The target is a bacterial SMc04008-like domain-containing protein.

Target sequence: MTDTRTELEAAVFRRLVQHLRDRPEVQNIDLMNLAGFCRNCLSNWYADAAAEKGEPIDKEAARELVYGMPYAEWKARHQTEATPEQQAAFAAKQAAAHKA

Starting nanobody, numbered sequentially along the chain: QVQLVETGGGLVQTGGSLRLSCKASGRTSSIIEMGWFRQAPGKERDFVAKINWDVDLTTYADSVKGRFTISRDNASNMVYLLMNNLKPEDTAVYYCAAARPTSPFNPFGGRLTYWGQGTQVTVSS

Structure prediction before any mutation:
Amino acid sequence: MTDTRTELEAAVFRRLVQHLRDRPEVQNIDLMNLAGFCRNCLSNWYADAAAEKGEPIDKEAARELVYGMPYAEWKARHQTEATPEQQAAFAAKQAAAHKA
Amino acid sequence: QVQLVETGGGLVQTGGSLRLSCKASGRTSSIIEMGWFRQAPGKERDFVAKINWDVDLTTYADSVKGRFTISRDNASNMVYLLMNNLKPEDTAVYYCAAARPTSPFNPFGGRLTYWGQGTQVTVSS
């Protein structure tokens, strides 16, 4: 028997990952500045969950699950250098978080 | 628990170079940012450089920009600080630090919660 809620949550996660793969022009720093998470955050959360269940996976393998390719390849194809504006926005949000 | 160990400090002449290394060991999977700080005698600990590998961004203090380079080796959990054109005012104890998120959704880096014991860099005139 399958836990229906777990299956639905997994389906939503797979849909989210595919949606992000379909929008490679959106940079991780853009996602981070907008929403406080990015593709690498999803892979980190996956790896953390696996470790909590006693079945740790390699961090690069977790990235491949999210990106659908090796992360180094995704960076070569799609990642652009952060603009001064993107960097300033990220730094400001880091400063605000560190005050907490 | 995370342990940070710095190596590579020493005595060098003005204009010289050193490369500091920091090895992170233990439960390093949650670490998303590492950096270097320095403390000169009688002064507070000052930021030098940091690297965040969730957004692939490096940041430098103005006083070291163009002279120092921070880098990371994914395979060995090593972070390096290459220090070129050293000046007497760079003399300090250099500390490696690592940040983990302050919450599950704080991907902007967390509080720097892990510190090494430091390595002395002395730049003679």

All structures and binding changes here are a model's predictions, not measurements.

Q: How does the starting nanobody respond to Glu33Ala, Leu57Ile and Asn106Phe?

A: It is predicted to bind far worse, so the start remains the running best. Originally, Glu33 hydrogen-bonds to target Gln94, Leu57 rests on target Gln87 and Phe90, and Asn106 has no steady partner. The variant cannot be placed reliably, leaving the cause open.

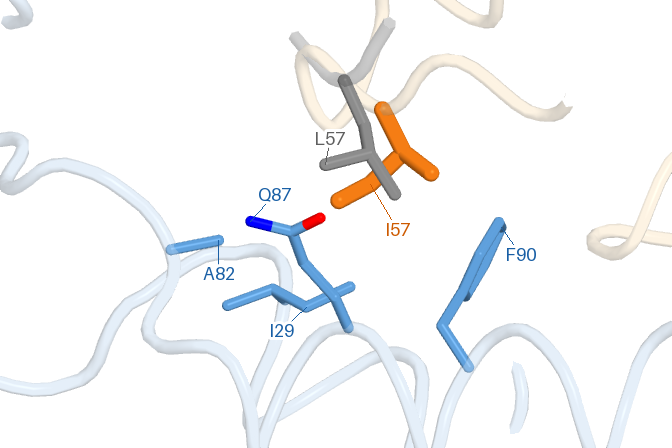
Leu57Ile near target Gln87 and Phe90, with the old side chain gray, the new one orange and target residues blue. Dashes in these pictures mark polar contacts in a single prediction; a bond that most other predictions lack is treated as absent in the text.

Q: What do Thr102Lys and Phe105Ala do in CDR3?

A: The predicted effect is positive, and this becomes the running best. Lys102 just reaches target Ala97, His98 and Ala100, where threonine made no lasting contact. Ala105 gives up only glancing contacts with target Gly36 and Trp45. Elsewhere, the binder's Ile31 backbone gains a hydrogen bond to target Lys59.

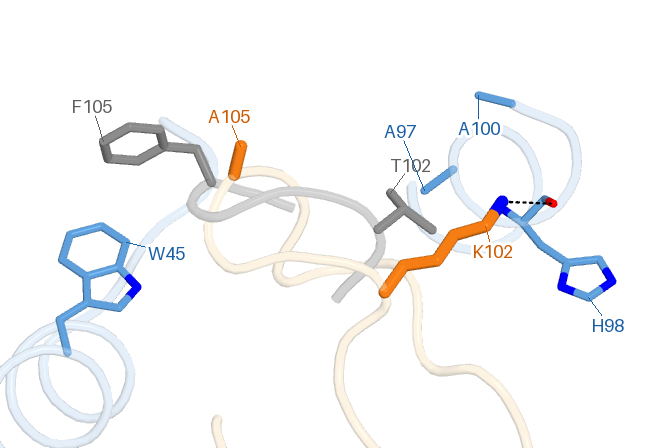
Phe105Ala and Thr102Lys with target Trp45, Ala97, His98 and Ala100.

Q: What happens with Glu33Trp and Phe108Ile?

A: The variant is much less likely to bind, by the model, and has no dependable pose. It replaces both a hydrogen-bond partner of target Gln94 and a ring nestled among target Met32, Gly36, Phe90, Lys93 and Gln94. Either loss could matter.

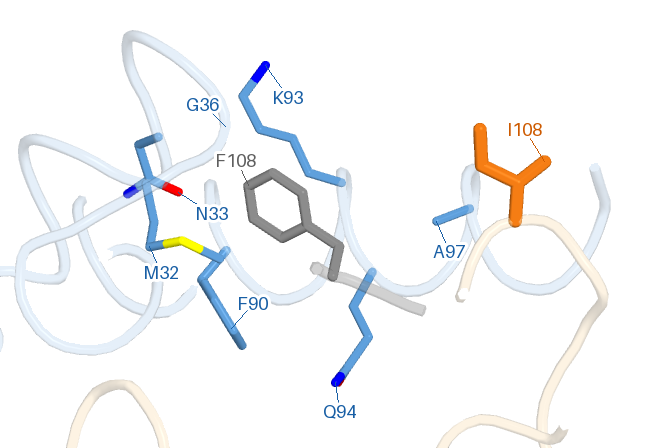
Phe108Ile, laid onto the earlier pose, near target Met32, Phe90 and Gln94.

Q: How about Trp53Tyr with Phe108Met?

A: The pair is predicted to be beneficial and is carried forward. Met108 meets the same five target residues as phenylalanine, suggesting that a flexible hydrophobic chain can replace the ring. Tyr53, like tryptophan, only brushes the target. The binder's Glu33 loses its bond to target Gln94, and the contacts do not clearly explain the gain.

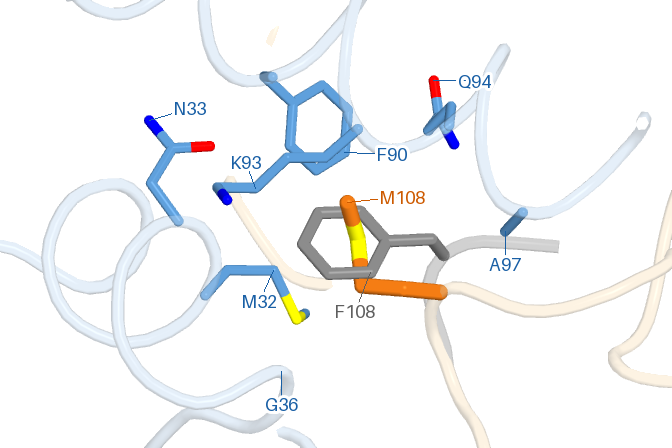
Phe108Met among target Met32, Gly36, Phe90, Lys93 and Gln94.

Q: What follows from Tyr53Glu, Asp54Asn and Gly109Ala?

A: This variant is predicted to bind better and becomes the running best. Glu53 replaces a loosely touching ring with a salt bridge to target Lys59 and a backbone hydrogen bond to target Arg63. Asn54 keeps aspartate's hydrogen bonds to target Asn40 and Asn44, while its packing shifts from target Met32 to Cys38 and Asn40. Ala109, a methyl group larger than glycine, settles against target Ala97 and His98. Any of the three may contribute.

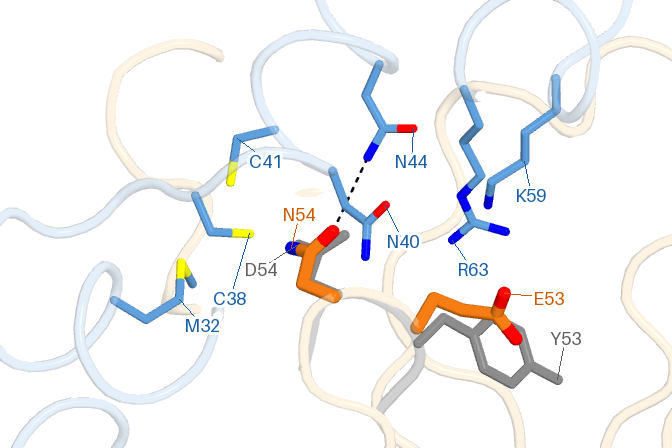
Asp54Asn and Tyr53Glu with target Cys38, Asn40, Asn44, Lys59 and Arg63.

Q: How do Ser29Val and Ile31Arg fare in CDR1?

A: They are predicted to be deleterious and are dropped. Valine lacks a hydroxyl and loses serine's hydrogen bond to target Asp48. Where Ile31 made a backbone bond to target Lys59, arginine brings a positive charge close to that lysine, probably repelling it.

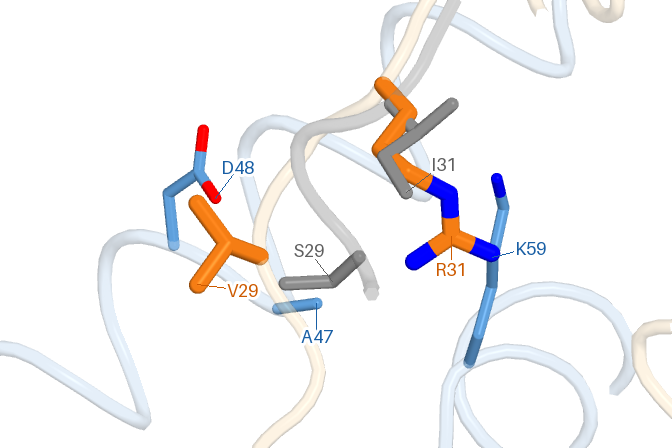
Ser29Val and Ile31Arg near target Asp48 and Lys59.

Q: What is the effect of Ile32Tyr, Glu53Leu and Met108Trp?

A: The predicted effect is negative, so the running best stands. Uncharged Leu53 forfeits the salt bridge to target Lys59, a plausible cause. Trp108 keeps methionine's contacts and position 32 stays peripheral, but the binder's Asn54 and Asp56 each lose a hydrogen bond.

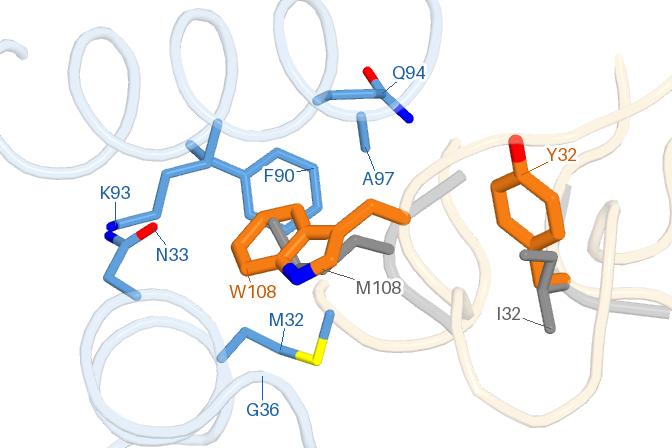
Met108Trp and Ile32Tyr with target Met32, Phe90 and Gln94.

Q: And Leu57Met, Ala109Thr and Gly110Ile?

A: The variant is predicted to bind worse and is set aside. Met57 and Thr109 retain their predecessors' partners, and Ile110 adds a backbone bond to target His98, so local contacts do not explain the decline. Farther away, the binder loses hydrogen bonds to target Gln94 and Arg63.

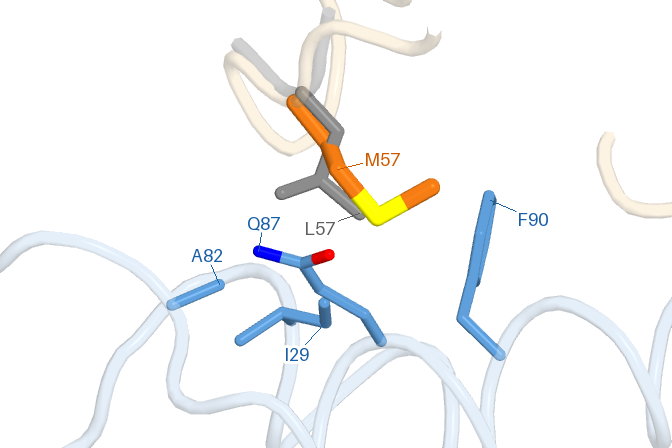
Leu57Met beside target Gln87 and Phe90.

Q: What do Pro107Val and Gly110Thr change?

A: They are predicted to be neutral and are not kept. Val107 preserves proline's packing against target Cys41 and adds target Trp45, while Thr110, like glycine, only skims the surface. Position 107 seems to tolerate another small hydrophobic residue.

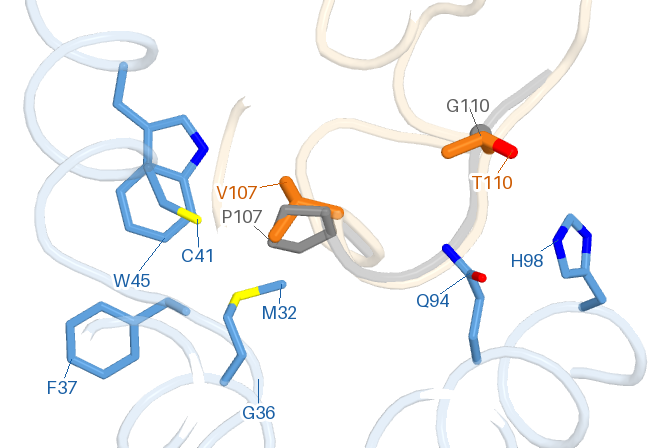
Pro107Val and Gly110Thr with target Cys41, Trp45, Gln94 and His98.

Q: Where do Arg27Lys, Val55Tyr and Met108Glu lead?

A: By the model, binding becomes far less likely, and the variant is discarded without a reliable pose. Arg27 was marginal, but Val55 and Met108 both lay against target Met32 and Phe90. Tyrosine may crowd that hydrophobic patch, and burying glutamate's charge there would probably be costly.

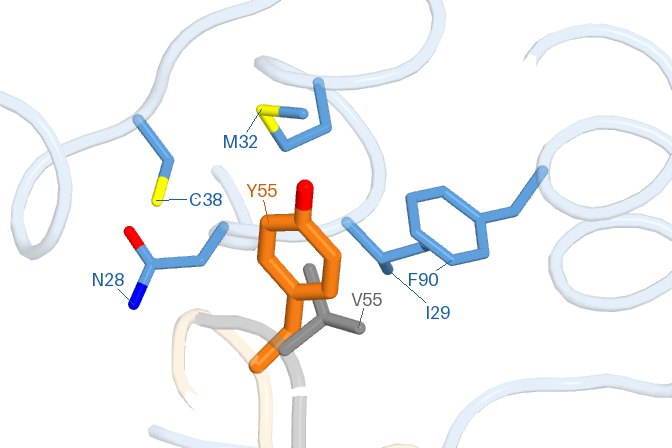
Val55Tyr near target Asn28, Ile29, Met32 and Phe90.

Q: How does the design take Pro104Phe and Ala109Arg?

A: The predicted effect is strongly negative, and neither is retained. Phe104 trades a light touch on target Trp45 for packing on target Asp48. Arg109 loses alanine's fit against target Ala97 and His98, and the binder's Asn106 and Lys102 lose their bonds to that stretch of backbone, suggesting a disturbed CDR3.

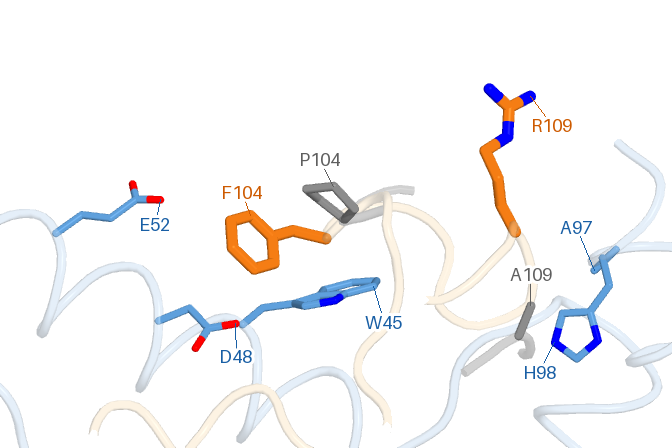
Pro104Phe and Ala109Arg with target Trp45, Asp48, Ala97 and His98.

Q: What about Ile31Ser with Pro104Val?

A: This variant is predicted to bind far worse and is dropped. Ser31 bonds to target Asp48 instead of Lys59, and Val104 engages target Trp45, Asp48 and Glu52, where proline made little contact. However, hydrogen bonds to target Arg63, Lys75 and His98 disappear. Both proline replacements occur in poor variants, so its rigidity may matter.

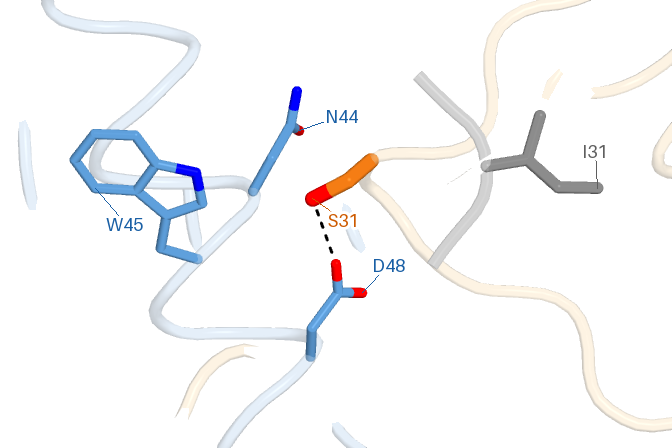
Ile31Ser near target Asn44, Trp45 and Asp48, with the old binder laid onto the new pose.

Q: What comes of Arg100Glu, Ala105Phe and Ala109Gly?

A: The set is predicted to be deleterious, leaving the running best unchanged. Binder positions 100 and 105 have no stable contacts before or after. Gly109 loses the packing against target Ala97 and His98, which hints that alanine's methyl group is useful.

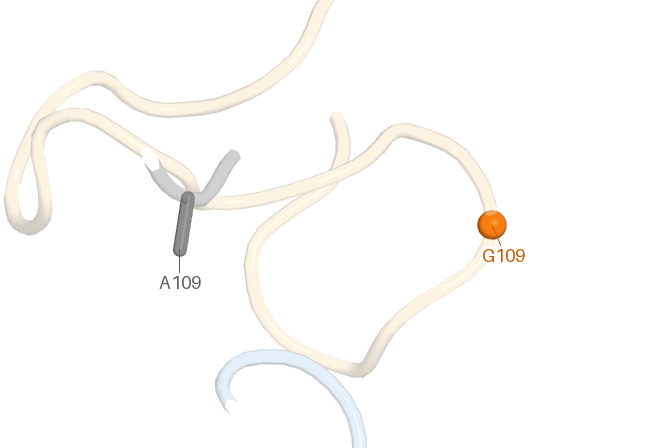
Ala109Gly, with the old binder laid onto the new pose and no target residue close enough to draw.

Q: How do Arg27Phe and Ser29Phe perform?

A: The model makes this variant less likely to bind, and it is not adopted. Phe27 loses arginine's faint contacts, and Phe29 cannot reproduce serine's hydrogen bond to target Asp48. New bonds from the binder's Ser30 to target Asn44 and Asp48 apparently do not compensate.

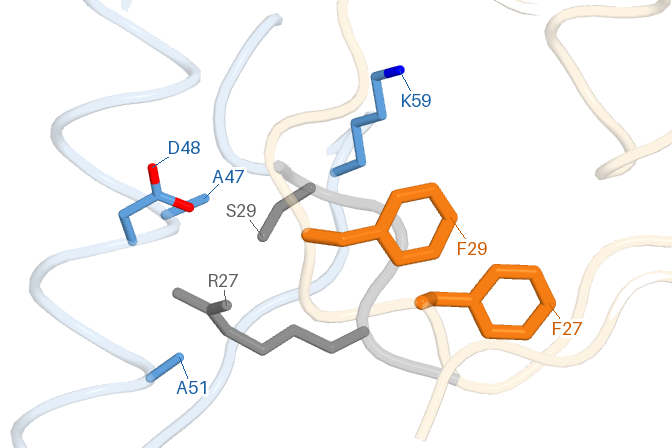
Ser29Phe and Arg27Phe near target Asp48 and Ala51.

Q: What results from Ile31Lys and Ala109Ser?

A: They are predicted to be strongly deleterious and are rejected. Lys31 loses the backbone bond to target Lys59, perhaps through charge repulsion, and the more polar Ser109 only grazes target Ala97. The binder's Asp56 also loses its salt bridge to target Lys75.

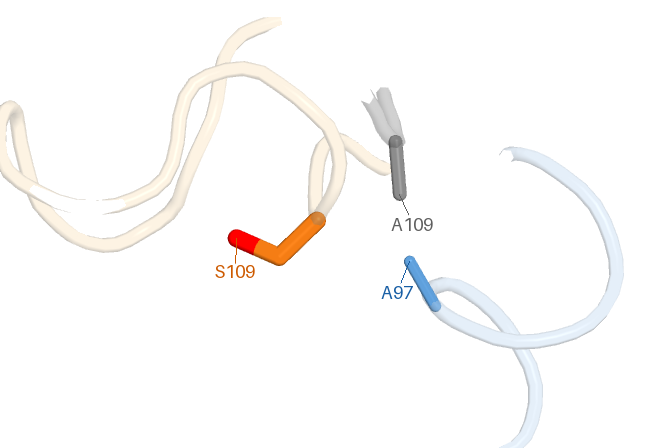
Ala109Ser beside target Ala97, with the old binder laid onto the new pose.

Q: What do Asn52Lys and Glu53Thr do in CDR2?

A: Binding is predicted to be worse, so the running best stays. Lys52 keeps asparagine's contact with target Phe90 and adds a hydrogen bond to target Gln94, but Thr53 loses the links to target Lys59 and Arg63. As with leucine there, the missing negative charge is a likely cause.

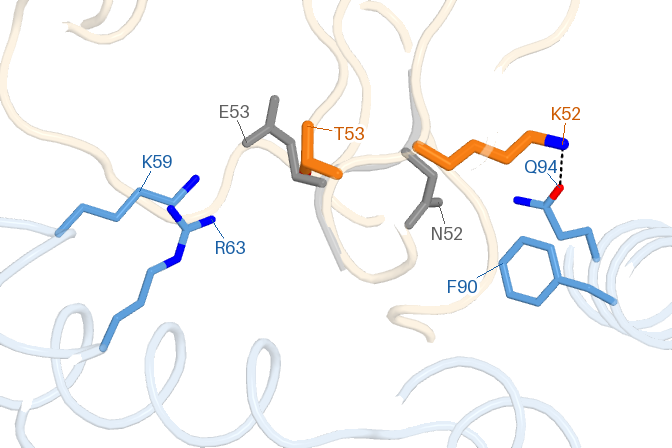
Glu53Thr and Asn52Lys with target Lys59, Arg63, Phe90 and Gln94.

Q: How do Thr28Leu and Lys102Arg compare with the running best?

A: They are predicted to be about neutral and are not carried forward. Leu28 turns a slight contact with target Lys59 into packing and a backbone bond, without evident benefit. Arg102 keeps lysine's charge and still hydrogen-bonds to target His98.

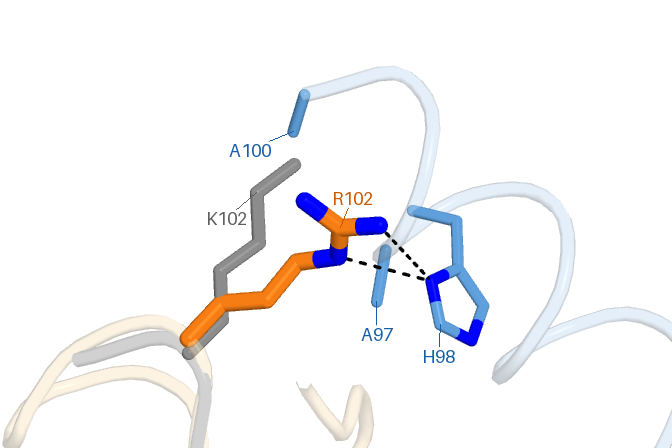
Lys102Arg near target Ala97, His98 and Ala100.

The best design overall carries Trp53Glu, Asp54Asn, Thr102Lys, Phe105Ala, Phe108Met and Gly109Ala, and is predicted to bind far better than the start.

Final sequence: QVQLVETGGGLVQTGGSLRLSCKASGRTSSIIEMGWFRQAPGKERDFVAKINENVDLTTYADSVKGRFTISRDNASNMVYLLMNNLKPEDTAVYYCAAARPKSPANPMAGRLTYWGQGTQVTVSS

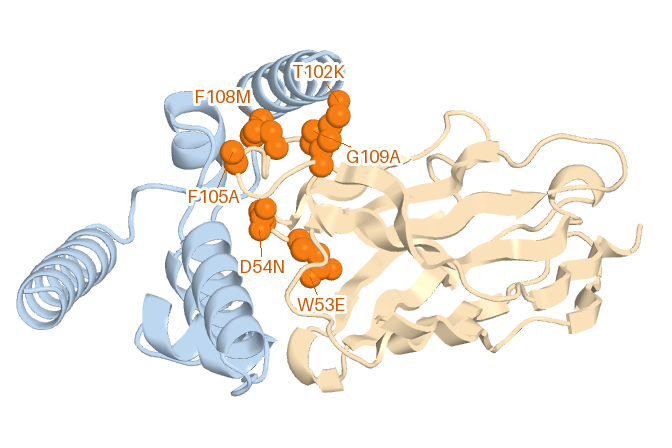
The final complex, with the target pale blue, the binder pale orange and side chains that differ from the start as orange spheres.

Because the mutations come in groups, preferences at single positions are inferences. The predictions favor hydrophobic cover for target Met32 and Phe90, supplied by compact Val55 and flexible Met108, with Leu57 alongside. Polar binder residues surround this patch: acidic Glu53 and Asp56 pair with target Lys59 and Lys75, Asn54 bonds to target Asn40 and Asn44, and Ser29 to target Asp48. Against target Ala97 and His98, the model favors a small alanine at binder position 109 and lysine or arginine at 102.

The predictions disfavor variants that put a positive charge at binder position 31, remove the acid at 53, or replace Ser29, Glu33, Pro104 or Ala109. They also argue against combining bulk at 55 with charge at 108, and against adding contacts at the expense of existing hydrogen bonds.